Scientist: The starting design is an 84-residue minibinder against a bacterial DUF4387 domain-containing protein.

The target sequence is: MTTLRDIARHVRSKNAGPFWVTVDIFLDGDAEFERVCGAPWLNPNSISQIFGVNASSVKVFPIPEQNVLKISFPRRYPQGGIHDRDQHSGQQFVLLLGQKV

The starting binder is: HPSPRARRKRKAKRIARRLLLRDFFGAPDGKLDDPLDAKLLEAAVDTAADAFLKKYGDGASENAVEVTEESVEAFLNAYVLGNQ

Predicted complex (target, then binder):
Amino acid sequence: MTTLRDIARHVRSKNAGPFWVTVDIFLDGDAEFERVCGAPWLNPNSISQIFGVNASSVKVFPIPEQNVLKISFPRRYPQGGIHDRDQHSGQQFVLLLGQKV
Amino acid sequence: HPSPRARRKRKAKRIARRLLLRDFFGAPDGKLDDPLDAKLLEAAVDTAADAFLKKYGDGASENAVEVTEESVEAFLNAYVLGNQ
Repeated sequence: MTTLRDIARHVRSKNAGPFWVTVDIFLDGDAEFERVCGAPWLNPNSISQIFGVNASSVKVFPIPEQNVLKISFPRRYPQGGIHDRDQHSGQQFVLLLGQKV
Repeated sequence: HPSPRARRKRKAKRIARRLLLRDFFGAPDGKLDDPLDAKLLEAAVDTAADAFLKKYGDGASENAVEVTEESVEAFLNAYVLGNQ
């Protein structure tokens, strides 16, 4: 079974302003890009369940020229609040690494 | 003078850039700290504009959808949701 960790060149997450998280999936070539584009979890409903957020606010934007998939969703907790355990959202991408592609 | 397609693409890019900065980069003021984000933004803007023109006409037809805030935003919302 191939997972995102096995196929992606790099995966990162970070803040997109104070209320949003962005995740970038960098792939090495067109074949890898198309394979991840077809992954069963690459949709708002699955992504919202993985990150514990509202599905209606999840956005996925493919950037084929760069072989990048960009995912945006709202932060579960506001940046800097007392419940915020990842103030820069730098660890959010880890939840995708084990997903099947 | 630029072609009808080139003029439509330029206007679509201007609108798409603003929307993508807001929704995917968290930078509605246009200030990106990371050079990688600047590269990704330009690629994303070009992708969005080309996809808009492909769906709604590149200016070769009088029936092409007018490039407006409303039409580009509606396109982008459908485009991202169409990845289901």

How does it sit?

Colleague: All structures and outcomes here are computational predictions, not experimental measurements. The binder's three helices lie mainly against the target's strands. Binder Leu20 and Phe24 in the first helix, Ala44, Thr47 and Ala48 in the second, and Tyr79 in the third surround target Phe61. Binder Leu40 rests on target Phe26, Ile63, Gln66 and Val68. Salt bridges join binder Asp23 to target Lys59, and binder Asp34 and Asp37 to target Arg12 and Lys14.

Scientist: Does mutating binder leucine 20 to methionine improve binding over the start?

Colleague: No, predicted binding is on a par. Both hydrophobic side chains reach from the first helix to target Phe61, apparently doing the same job. The starting design remains the current lead.

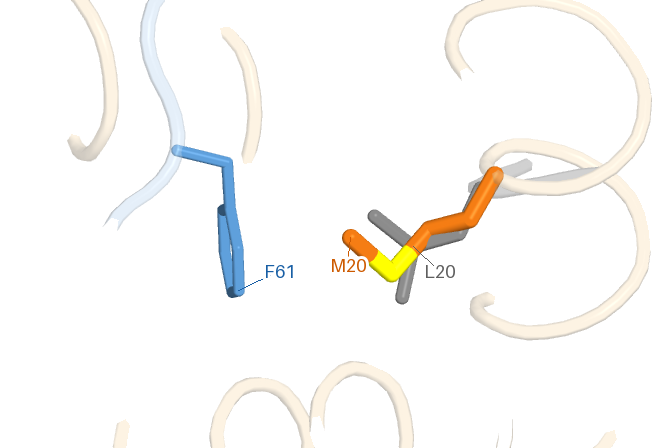
Leucine 20 to methionine beside target Phe61, with the old side chain gray, the new one orange and target residues blue. Throughout, dashed lines are the polar contacts of just the one model drawn; the text counts only contacts that most of the models share.

Scientist: Which binds more strongly, the current lead or a design with alanine 44 to tyrosine and asparagine 83 to methionine?

Colleague: The lead is predicted to bind far more strongly. Binder Ala44 sits against target Phe61 and Ile63, while Asn83, in the binder's tail, only grazes target Val60. The variant cannot be placed reliably on the target. Tyrosine may be too bulky, but this pair doesn't separate the two effects.

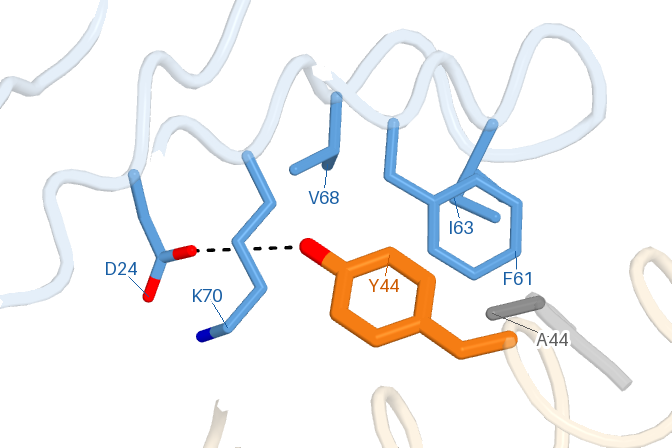
Alanine 44 to tyrosine, with target Phe61, Ile63 and Val68.

Scientist: What do aspartate 46 to serine and leucine 76 to phenylalanine do to complex formation?

Colleague: It is predicted to be strongly favoured, and this design becomes the current lead. Binder Asp46, in the second helix, lies near the similarly charged target Glu65, whereas serine is neutral and makes no lasting contact. In the third helix, Leu76 hardly reaches target Phe61, but phenylalanine packs against it. Binder Val80 also gains a backbone-to-backbone hydrogen bond with target Val60. Less repulsion and better aromatic packing are both plausible, though neither mutation can take the credit alone.

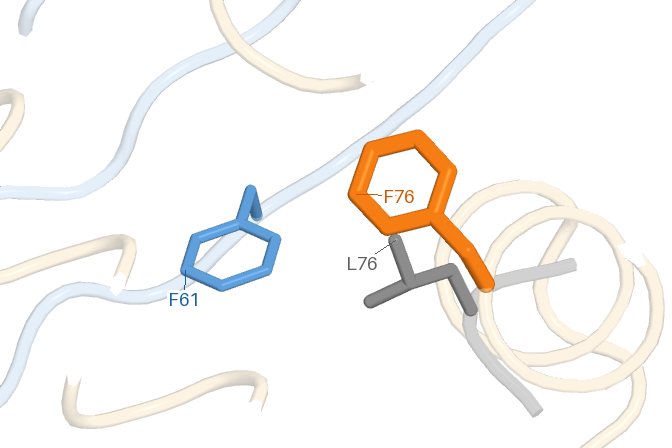
Leucine 76 to phenylalanine, with target Phe61.

Scientist: Does leucine 36 to threonine improve on that lead?

Colleague: No, modelled binding is about the same, so leucine stays. Both residues touch target Phe26 from the second helix, which suggests that the smaller, more polar threonine offers enough surface for this contact.

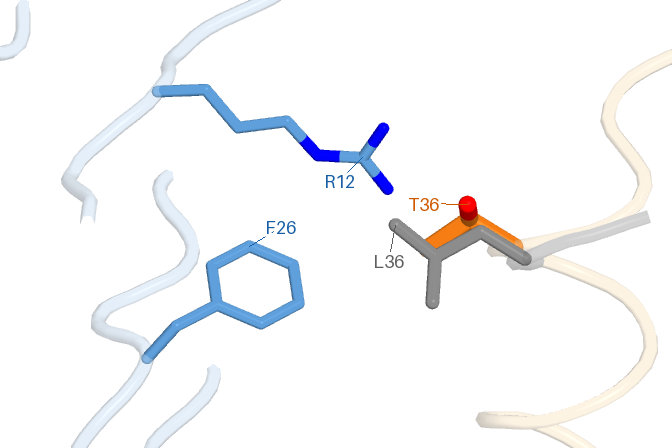
Leucine 36 to threonine, with target Arg12 and Phe26.

Scientist: How does leucine 81 to serine rank against the current lead?

Colleague: The variant is predicted to bind more strongly. Binder Leu81, in the third helix, brushes target Pro44, Ser56, Val58 and Lys59, and serine keeps only the faint touch on Pro44. The contacts don't explain the gain, although a small polar residue may suit a position with so little packing. Ser81 joins Ser46 and Phe76 in the current lead.

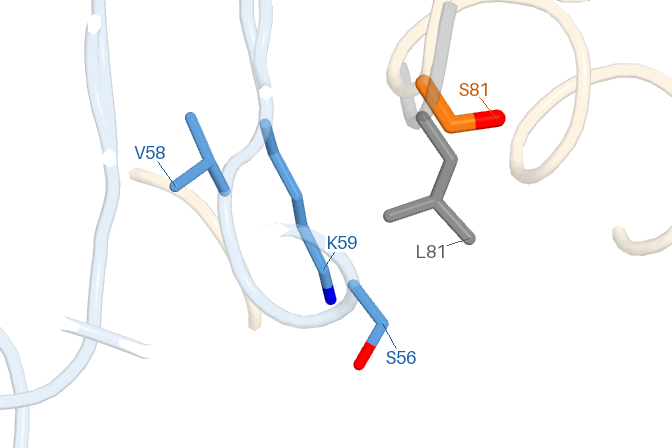
Leucine 81 to serine, with target Ser56, Val58 and Lys59.

Scientist: How should valine 80 to leucine affect complex formation?

Colleague: It is predicted to be strongly disfavoured. Binder Val80, in the third helix, lies against target Lys59 and makes that backbone hydrogen bond with Val60. Leucine keeps the Lys59 contact and reaches target Phe61, but the hydrogen bond is gone. The longer side chain may push the backbones apart, so valine stays.

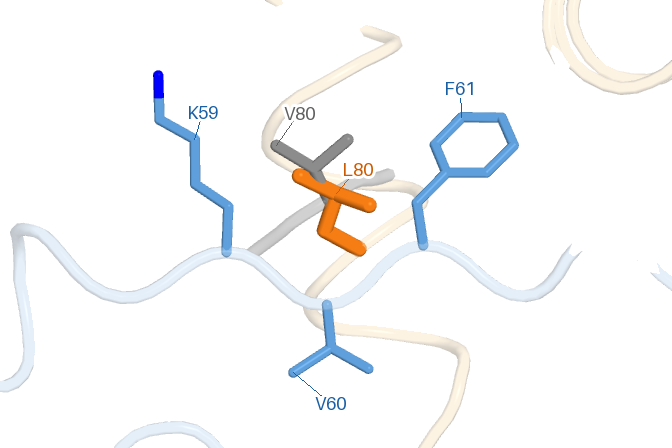
Valine 80 to leucine, with target Lys59, Val60 and Phe61.

Scientist: Is binding improved by aspartate 37 to tryptophan together with alanine 48 to leucine?

Colleague: No, predicted binding declines sharply. Both sit in the second helix. Tryptophan trades the salt bridges with target Arg12 and Lys14 for packing on Lys14 and Thr22, plus a hydrogen bond to target Asp24 in place of a like-charge approach. Leucine touches target Phe61 as alanine does, but binder Phe76 loses its contact with that ring. Lost charge pairing, crowding or both could be responsible.

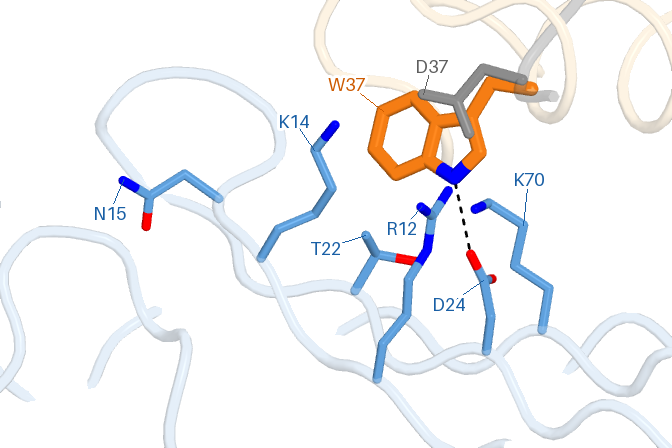
Aspartate 37 to tryptophan, with target Arg12, Lys14, Thr22 and Asp24.

Scientist: Rank leucine 36 to glutamate plus lysine 39 to arginine against the current lead. Which is stronger?

Colleague: Neither; they look equivalent in the predictions, and the lead stands. In the second helix, glutamate keeps the contact with target Phe26 and adds a salt bridge to Arg12. Arginine keeps the contact with target Gln66 and adds a hydrogen bond to it. These polar links may only repay the cost of displacing water.

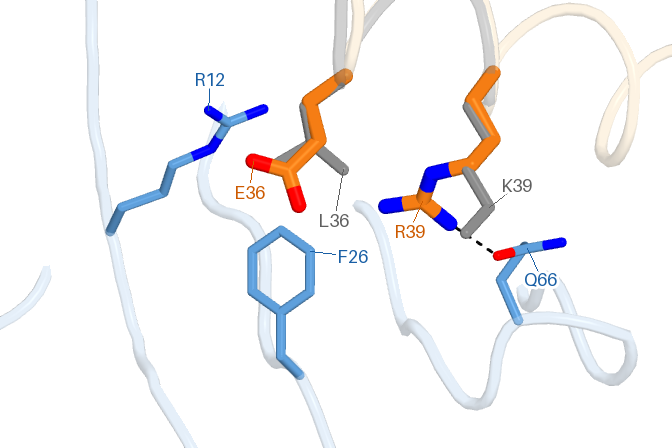
Leucine 36 to glutamate and lysine 39 to arginine, with target Arg12, Phe26 and Gln66.

Scientist: What is the prediction for aspartate 23 to threonine with phenylalanine 24 to isoleucine?

Colleague: Complex formation is expected to be heavily disfavoured. In the first helix, threonine loses aspartate's packing and salt bridge with target Lys59, and the backbone hydrogen bond to target Ser72 passes to binder residue 24. Isoleucine still meets target Lys59, Phe61 and Lys70, but lacks the ring's packing on Val60 and Ser72. Either loss could matter, and a new salt bridge from binder Asp37 to target Lys70 doesn't compensate.

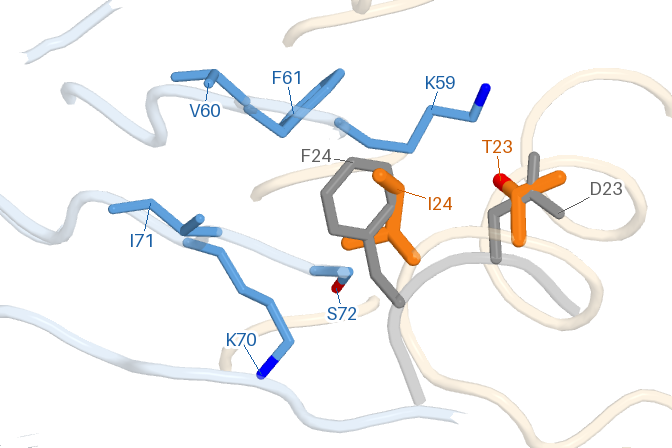
Aspartate 23 to threonine and phenylalanine 24 to isoleucine, with target Lys59, Val60, Phe61, Lys70 and Ser72.

Scientist: Does lysine 39 to glutamate, combined with valine 80 to leucine, improve on the current lead?

Colleague: No, computed binding is far weaker. Glutamate scarcely reaches target Gln66, where lysine packs, and Asp34 in the binder's loop loses its salt bridge to target Lys14. Leucine again gains target Phe61 but gives up the hydrogen bond to Val60. Since leucine alone is so costly, glutamate's share is unclear.

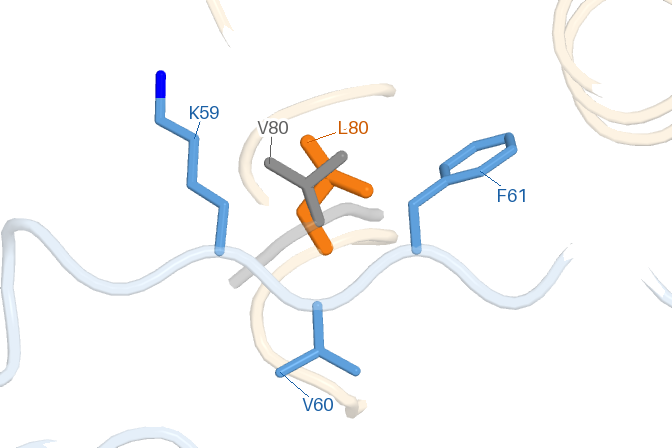
Valine 80 to leucine, with target Lys59, Val60 and Phe61.

Scientist: Which ranks higher, the current lead or phenylalanine 24 to tyrosine with leucine 36 to proline?

Colleague: The lead, by a wide predicted margin. Tyrosine retains target Lys59 and Phe61 but loses Val60, Lys70 and Ser72, and proline lets go of target Phe26. Binder Thr47 does pick up target Pro64. The added hydroxyl may fit poorly, or proline may distort the second helix; neither is tested alone.

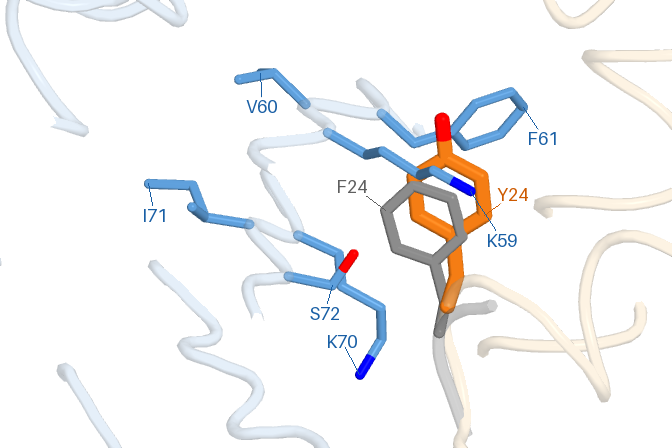
Phenylalanine 24 to tyrosine, with target Lys59, Val60, Phe61, Lys70 and Ser72.

Scientist: What does lysine 39 to arginine do by itself?

Colleague: It is predicted to leave complex formation essentially unaffected, so lysine stays. Both long, positive side chains lie against target Gln66, and arginine's extra hydrogen bond to it again brings no evident benefit.

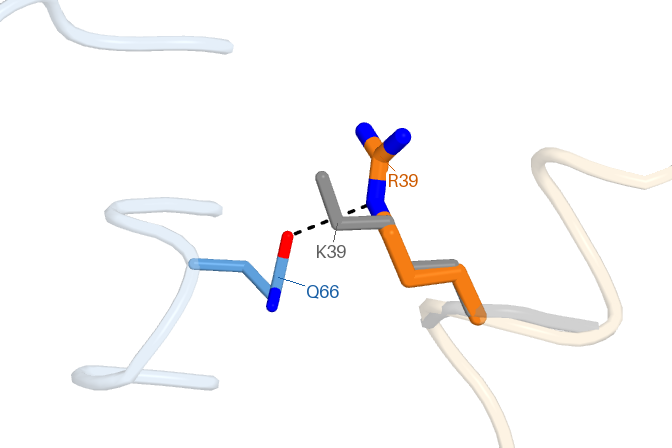
Lysine 39 to arginine, with target Gln66.

Scientist: Do phenylalanine 25 to methionine and leucine 40 to tyrosine improve binding?

Colleague: No, predicted binding declines. Methionine preserves the first helix's contact with target Lys70. Tyrosine, in the second helix, keeps target Phe26, Gln66 and Val68 but loses Ile63, and binder Lys39 comes away from Gln66. Binder Asp34 and Leu36 gain packing on target Lys14 and Arg12 respectively, and binder Asp37 gains a salt bridge to Lys70. The larger ring may shift the helix, though methionine could contribute.

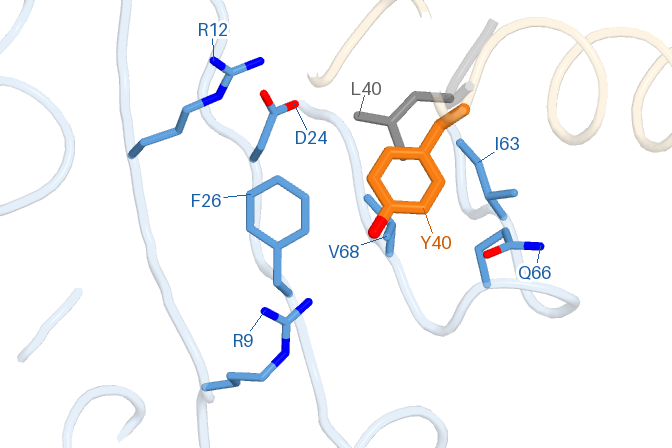
Leucine 40 to tyrosine, with target Phe26, Ile63, Gln66 and Val68.

Scientist: How does alanine 44 to valine rank against the current lead?

Colleague: The lead is predicted to be far stronger. Alanine's methyl group fits against target Phe61 and Ile63, whereas the valine design has no dependable bound arrangement. As with tyrosine, the likely reading is that the second helix sits too close here for a bigger side chain.

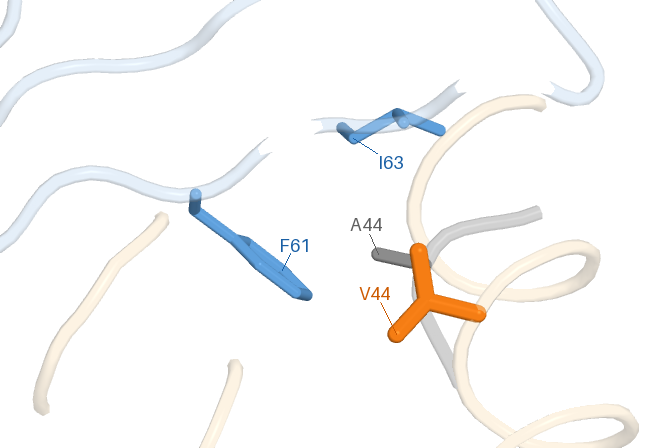
Alanine 44 to valine, with target Phe61 and Ile63.

Scientist: How does complex formation respond to alanine 43 to leucine with valine 80 to leucine?

Colleague: It is predicted to be strongly disfavoured. In the lead, second-helix Ala43 touches target Glu65 and Gln66, while binder Val80 engages target Lys59 and Val60. The variant's placement is too uncertain to describe new contacts. Leu80 could account for the decline, so this says little about position 43.

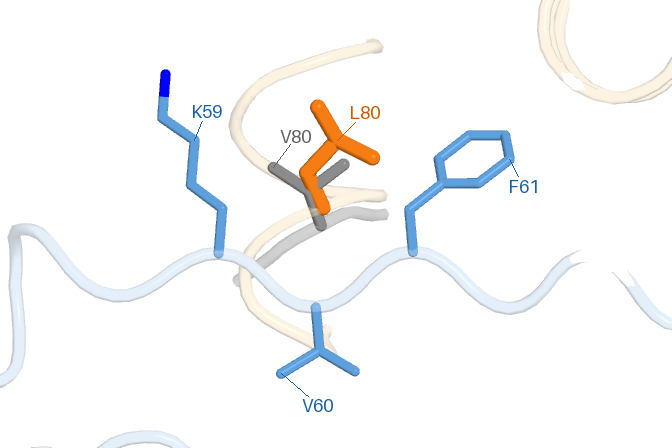
Valine 80 to leucine, with target Lys59, Val60 and Phe61.

Scientist: Does threonine 47 to leucine improve on the current lead?

Colleague: No, binding is expected to weaken. Threonine touches target Phe61 from the second helix, and leucine extends to target Ile63 and Glu65 as well. Those added contacts don't explain the decline, though a larger hydrophobic group might hinder Glu65's access to water.

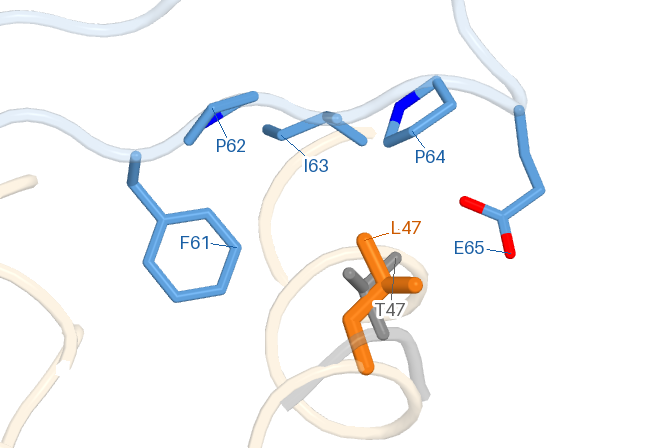
Threonine 47 to leucine, with target Phe61, Ile63 and Glu65.

Scientist: Which design is best overall?

Colleague: The one carrying aspartate 46 to serine, leucine 76 to phenylalanine and leucine 81 to serine. It is predicted to bind far better than the start, and its interface is modelled with confidence.

Its sequence is: HPSPRARRKRKAKRIARRLLLRDFFGAPDGKLDDPLDAKLLEAAVSTAADAFLKKYGDGASENAVEVTEESVEAFFNAYVSGNQ

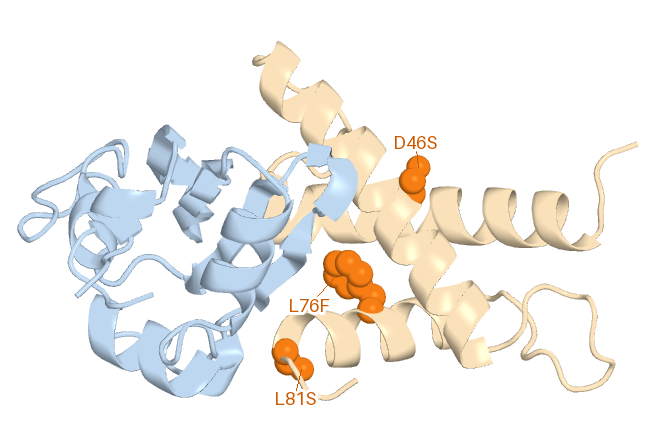
The whole final complex, with the target pale blue, the binder pale orange and side chains that differ from the start as orange spheres.

Scientist: So what does this target want from a binder?

Colleague: The predictions favour a close, largely hydrophobic fit around target Phe61. On the binder, that means leucine or methionine at 20, Phe24, Phe76 and Tyr79, alongside small Ala44, Thr47 and Ala48. Binder Leu40 covers the neighbouring hydrophobic patch, and Val80 allows backbone hydrogen bonding to target Val60. The favoured design keeps aspartates at 23, 34 and 37 facing the target's positive charges, with neutral serine at 46 and 81. The preferences at 23, 24, 37, 40, 46, 48 and 76 rest on paired mutations, and those at 34 and 79 on contacts alone.

Binder positions 36 and 39 tolerate some variation, but extra polar contacts there bring no predicted gain. The predictions argue against enlarging 44, 47 or 80 and, less certainly, against a negative charge near target Glu65 or proline at 36. They favour preserving the close fit and the backbone hydrogen bond over simply adding contacts.